# Reading a minibinder's interface with a PIN domain protein

The target is a PIN domain-containing protein from Bacillota, possibly a single domain of it: MSGVLLDTNIAVDFLRSQRKSRPKNEKAVFDQQSAVTLIEQLIQDDRDILFSVVTLKELLQYPYISCEEEERINKILPMFSTVLPLDERIGRIAALYSRESAEYREKHIEDCYIAATAAAYRLPLYTKNPKDFEYVKDPSLNIVVPYDYRRANGI

The starting design is a helical minibinder of 86 residues: QSLKEVLIIFRLLQLSLERAKRTGDPAKAEKFSRNLKAYARENRGFLSSPKALEKSYEEMKKMPPEDQKVFYDFMEVAEEVAKEKN

Computed backbone of the complex, before any changes:
Amino acid sequence: MSGVLLDTNIAVDFLRSQRKSRPKNEKAVFDQQSAVTLIEQLIQDDRDILFSVVTLKELLQYPYISCEEEERINKILPMFSTVLPLDERIGRIAALYSRESAEYREKHIEDCYIAATAAAYRLPLYTKNPKDFEYVKDPSLNIVVPYDYRRANGI
Amino acid sequence: QSLKEVLIIFRLLQLSLERAKRTGDPAKAEKFSRNLKAYARENRGFLSSPKALEKSYEEMKKMPPEDQKVFYDFMEVAEEVAKEKN
């Protein structure tokens, strides 16, 4: 019943935790562990883990993505989460956001649709970068920053 | 793919299955049970020889106790799947 819409940057942190390569620094270690812990906690709290289809597009659009990486993304995400499609209501909300802010008409199309998806389903939107959504003028949209390396380390 | 990375996903599937049972959703419980077994089957290589098993035990002993329990749960499911020949 209740759910959380996770932004693309959280999906990236989780997927990086599934790679052989070592994290480059302390922030990367923290972020990857935090994404895993967040997902575990959400499941334990009986919260649905949701992503927009726009997140799927952002994860898969990388030029020269390997077949192995594409298969990993397509296999892992459906194991514990649901990808929400775009529909007419989301389109109408995204249009409203774009009318209210030129930034969403011109540059930040993916963020606009992600915010519109959260609004259409009345979901909290979890993100590492709330600035991506600072031009959204919808007071009903609940933006949550679930982990932040600088705050956790007093920076 | 390391043992730690495998156990992270295995635990998420365990938690999802437990949630489906707790919330009385038999369709999701069946889905997550199938996914858990398929994932254990795919990753049986960590347990498939004496050398592989020894290496896995050495990695597991470095983990916190909670993660060690996940490893034993993984072993149990992997053994169950091996008996099913799927």

The site has a hydrophobic centre formed by target F14, V36, I39, I43, I76, M79 and F80. Target E40, D46 and D48 make an acidic rim, while Q18 and K75 offer other polar partners. The binder lays helix 1 across this surface, packing with I8, I9, L12, L13 and L15 and forming salt bridges through R11, R19 and R22. Its helix 2 contributes K28, Y39 and E42.

Every structure and outcome here reflects a model's prediction of the interface, not a laboratory measurement. Each mutant is built on and compared with the baseline, the best design up to that point.

## Along helix 1

The first mutant, E5P, outperforms the starting design in silico by a wide margin. Binder E5, near the start of helix 1, rests against target Q18. Proline keeps that contact and adds a hydrogen bond from its backbone to Q18. Farther away, binder R19 stops packing against target D48, and binder K28 loses its salt bridge to the same residue. The new bond may contribute, or a long, charged glutamate may simply suit this spot poorly. E5P enters the baseline.

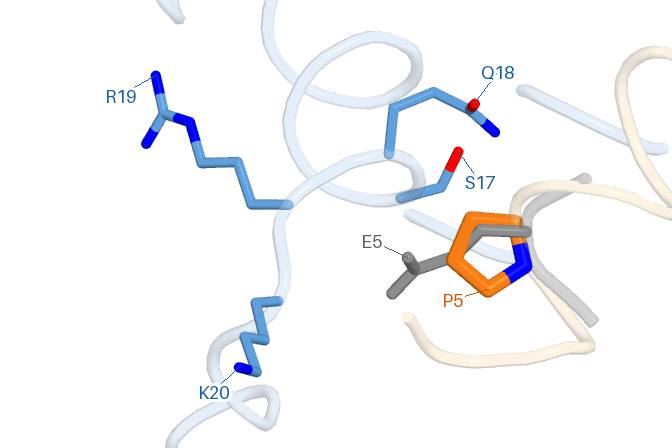
E5P beside target S17, Q18, R19 and K20, with the old side chain in gray, the new one in orange and target residues in blue. Here and below, any dashes link polar atoms that lie close in one sampled model; the description keeps to bonds found in a majority of the models.

E18M is predicted to be harmless, with no gain. Although binder position 18 lies on helix 1, neither glutamate nor methionine makes lasting contact with the target. A hydrophobic side chain presumably adds little without a surface to cover. The baseline keeps E18.

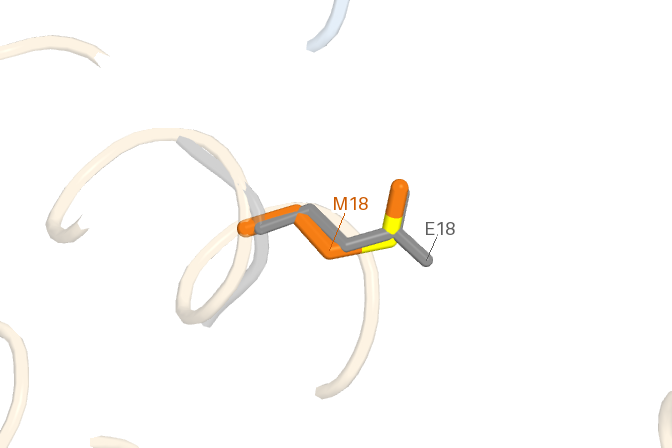
E18M, with no target residue near enough to be drawn.

The mutant combining I8L and R22M underperforms the baseline severely in silico. Leucine at binder position 8 still touches target V36, but methionine at 22 gives up the salt bridge to target D46 and finds no replacement. Contacts also shift along the helix. Binder P5 loses its hydrogen bond to target Q18, L15 leaves target E40, and L12 reaches target I43. Binder R19 trades its hydrogen bond to the backbone of target D46 for one to the backbone of Q44, against which it also packs.

The missing charge pair is a plausible cause, but leucine's different branching could also disturb how the helix sits. The effects cannot be separated, and both mutations are dropped.

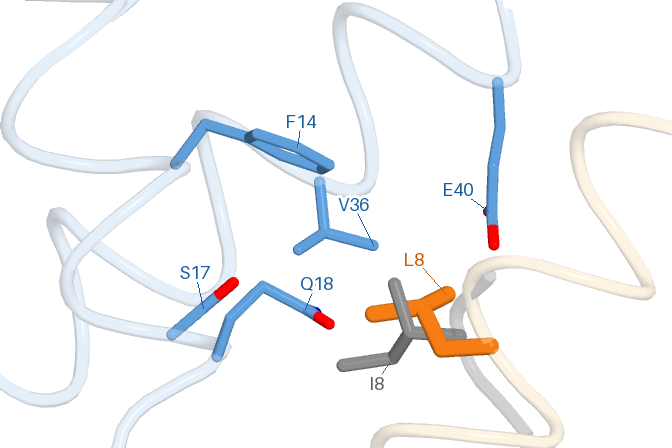
I8L with target F14, S17, Q18, V36 and E40.

## The hydrophobic centre and the supporting helices

Together, L12I and K31R are predicted to be helpful. Binder L12 lies against target F14, I39, E40 and F80, and isoleucine keeps the hydrophobic partners while letting go of E40. On helix 2, K31 has no stable partner, whereas arginine donates hydrogen bonds to the backbone of target P78 and S81. Binder K28 also regains its salt bridge to target D48, and binder N35 bonds to the backbone of target M79.

Isoleucine may fit the centre better, and arginine's broad guanidinium group is well suited to reaching backbone carbonyls. Neither mutation is tested alone, so the credit belongs to the pair. Both join E5P in the baseline.

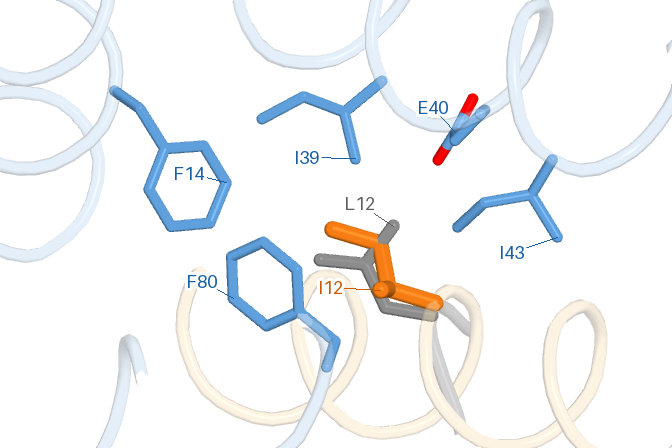
L12I among target F14, I39, E40, I43 and F80.

V70T performs about as well as this new baseline in silico. The position is on binder helix 4, and neither valine nor the similarly shaped but polar threonine engages the target. The mutation is not kept.

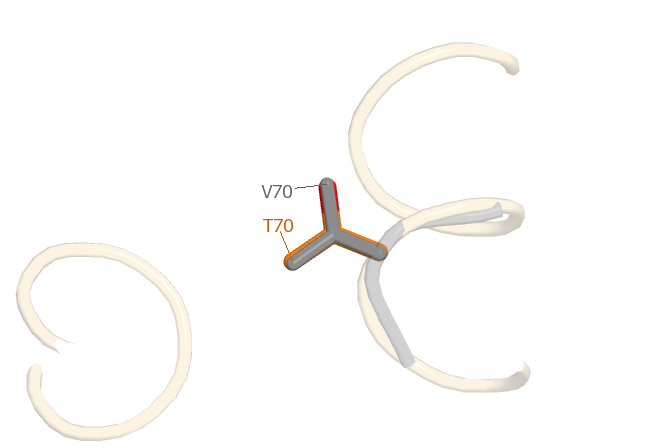
V70T, with no target residue within drawing range.

On helix 2, Y39F is predicted to be neutral. Either aromatic ring rests on target M79, which suggests that the tyrosine hydroxyl contributes little. Binder I8 picks up a contact with target F14 without apparent benefit, and Y39 stays.

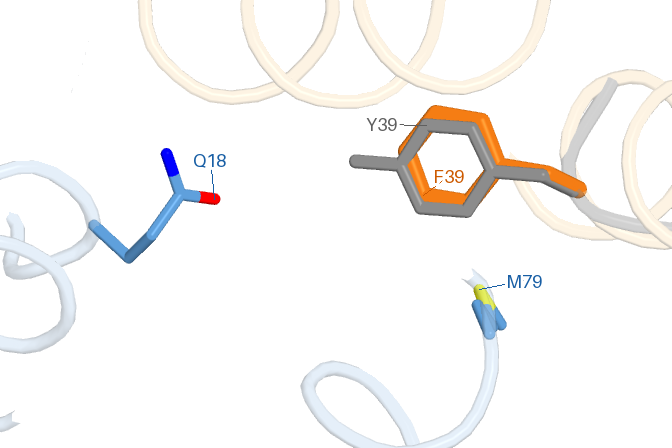
Y39F near target Q18 and M79.

With S56N, the computed outcome is essentially unchanged. Serine and asparagine are both polar, and neither holds a contact with the target from this position on binder helix 3. The baseline retains serine.

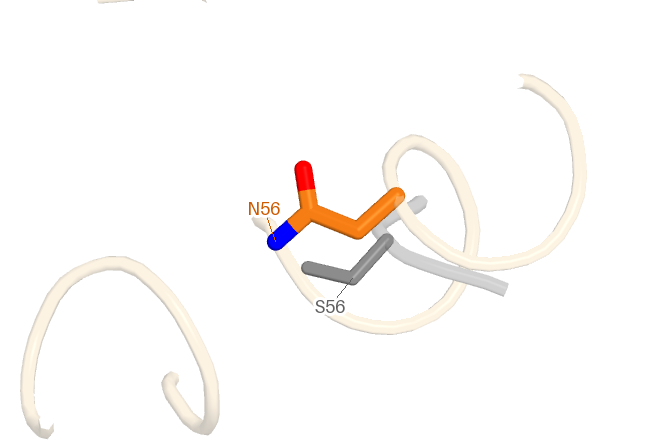
S56N, with no target residue close enough to appear.

## The acidic rim

The binder mutation R19W is predicted to be harmless, though not helpful. Arginine lies against target I43, D46, R47 and D48, hydrogen bonds to the backbone of D46 and R47, and forms a salt bridge with D48. Tryptophan keeps the packing and loses these polar bonds, while binder Y39 gains a contact with target I76. One reading is that covering this surface matters most, with the large ring compensating for the lost bonds. R19 remains in the baseline.

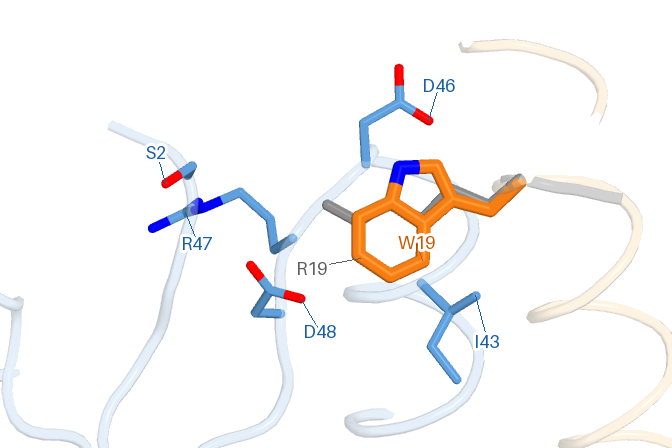
R19W with target S2, I43, D46, R47 and D48.

Pairing Q1W with K28Y gives a mutant that underperforms in silico. Binder Q1 only grazes target K20, and tryptophan finds no consistent contact there. Tyrosine at 28 loses lysine's salt bridge to target D48 and gains no partner. Elsewhere, binder R19 stops packing against target R47, and binder R22 adds a hydrogen bond to the backbone of target I43. The cost could come from the lost charge or from adding aromatic bulk with nothing to cover, and it cannot be assigned to either mutation. Neither is carried forward.

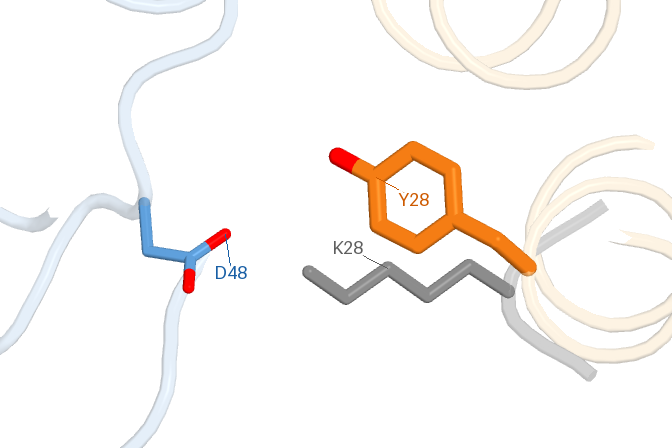
K28Y beside target D48.

R11Q comes out level with the baseline in silico. The salt bridge from binder R11 to target E40 dwindles to a glancing contact with glutamine. Charge pairs at a rim compete with water and often yield little net benefit, which may be the case here. The baseline is unchanged.

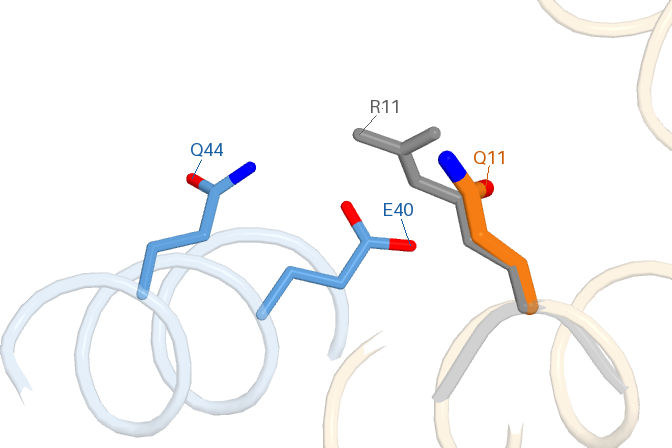
R11Q near target E40 and Q44.

## Around target Q18, I76 and M79

The prediction for I9T is that it is harmless, with no advantage. Binder I9 nestles against target F14, Q18 and I76. The smaller threonine gives up this packing and hydrogen bonds to Q18, and the salt bridge between binder E42 and target K75 also disappears. Because position 9 borders both hydrophobic and polar groups, one kind of contact may substitute for the other. Isoleucine is retained.

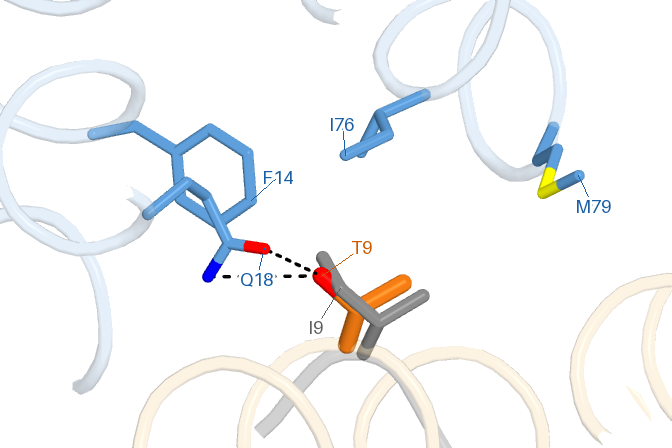
I9T among target F14, Q18, I76 and M79.

Y39H neither outperforms nor underperforms the baseline in silico. Histidine only brushes target M79, where tyrosine packs against it, and binder I8 gains a contact with target F14. Taken with Y39F, this suggests that the size and polarity of the ring at 39 matter little. The mutation is set aside.

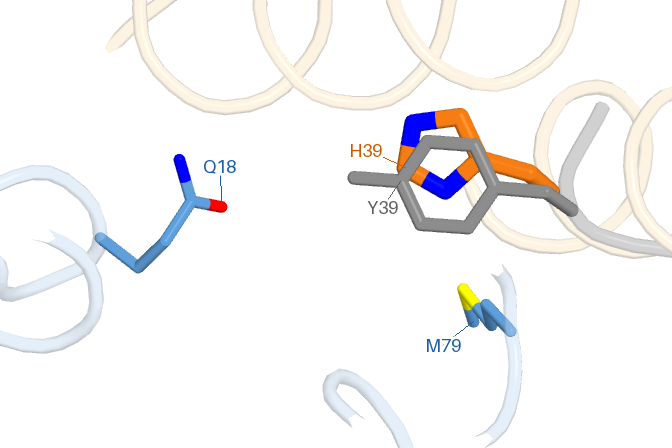
Y39H near target Q18 and M79.

In combination, I8R and E42K are predicted to be harmful. Arginine at binder position 8 keeps the contact with target V36 and adds a hydrogen bond to target Q33. The charge reversal at 42 replaces a salt bridge to target K75 with one to target E71, and both K42 and binder Y39 now touch target I76.

These contacts do not explain the decline by themselves. Arginine may pay a price for bringing charge near a hydrophobic surface, or lysine may be repelled by target K75. Both mutations are discarded.

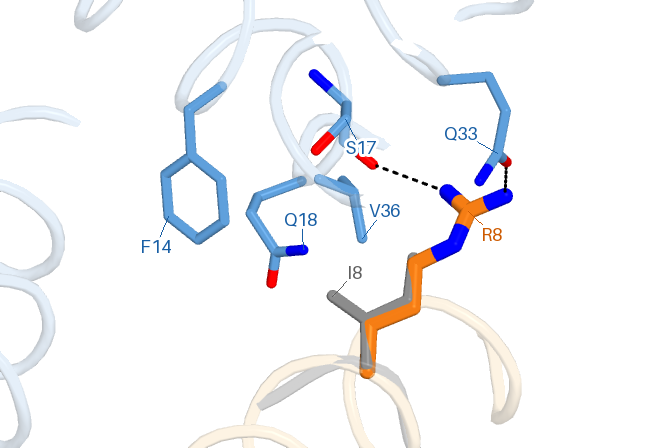
I8R with target F14, S17, Q18, Q33 and V36.

For N35I, the predicted effect is negligible. An isoleucine side chain cannot make asparagine's hydrogen bond to the backbone of target M79, and it settles on no other partner. Binder K28 also loses its salt bridge to target D48, and binder R31 loses its bonds to target P78 and S81. These are the polar contacts that arrive with L12I and K31R, so their harmless loss warns against crediting them alone for that gain. The baseline keeps N35.

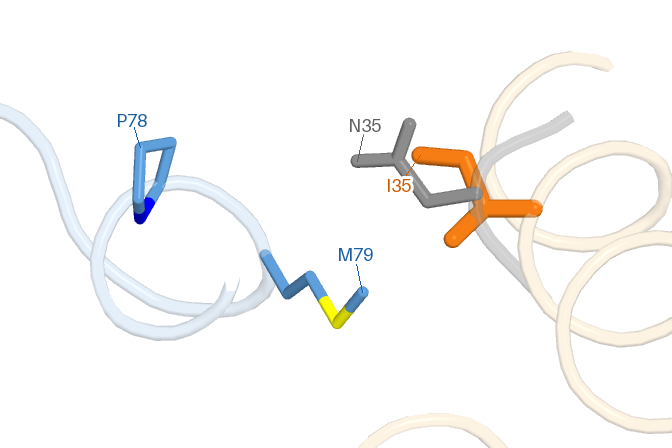
N35I beside target P78 and M79.

P5H roughly matches the baseline in silico. Histidine still lies against target Q18 but lacks proline's backbone hydrogen bond to it. Instead it packs against target R19 and bonds to that residue's backbone, while binder Y39 reaches target I76. Since histidine serves about as well, the benefit of E5P may come from removing glutamate or gaining a hydrogen bond in this area, more than from anything unique to proline. P5 stays.

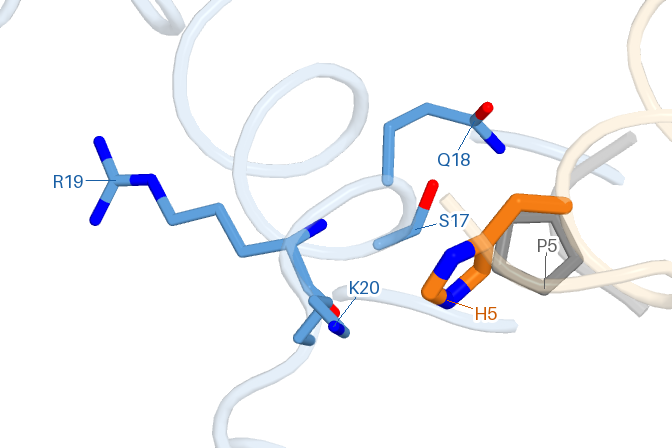
P5H beside target S17, Q18, R19 and K20.

## The interface as a whole

The best design carries E5P, L12I and K31R. It far outperforms the starting design in silico, and its interface, which also includes binder F32 against target F80, is predicted with confidence.

Its sequence is: QSLKPVLIIFRILQLSLERAKRTGDPAKAERFSRNLKAYARENRGFLSSPKALEKSYEEMKKMPPEDQKVFYDFMEVAEEVAKEKN

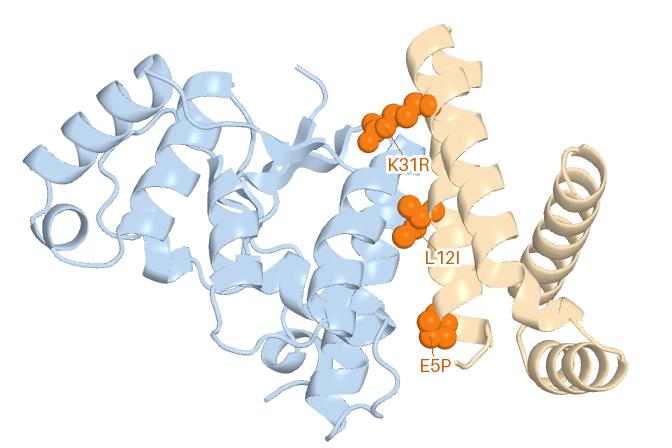
The final complex, with the target in pale blue, the binder in pale orange and the side chains changed by E5P, L12I and K31R as orange spheres.

The predictions favor a binder that covers the target's hydrophobic centre with aliphatic side chains from helix 1, here I8, I9, I12, L13 and L15. They prefer proline or histidine to glutamate at binder position 5, beside target Q18. They also favor isoleucine at 12, against target F14, I39 and F80, in combination with arginine at 31, near the backbone of target P78 and S81.

Other binder positions are more permissive, at least when changed one at a time. Position 9 accepts threonine, 11 glutamine, 19 tryptophan, 35 isoleucine, and 39 phenylalanine or histidine. The mutations at 18, 56 and 70, which make no lasting target contact, bring no predicted gain.

Each predicted loss comes from a pair of mutations, so the cautions are tentative. The results favor keeping binder I8 against target V36, the positive R22 and K28 opposite target D46 and D48, and the negative E42 opposite target K75. They argue against trading those positive residues for hydrophobic or aromatic side chains that find nothing to pack against, and against placing positive charges at both 8 and 42.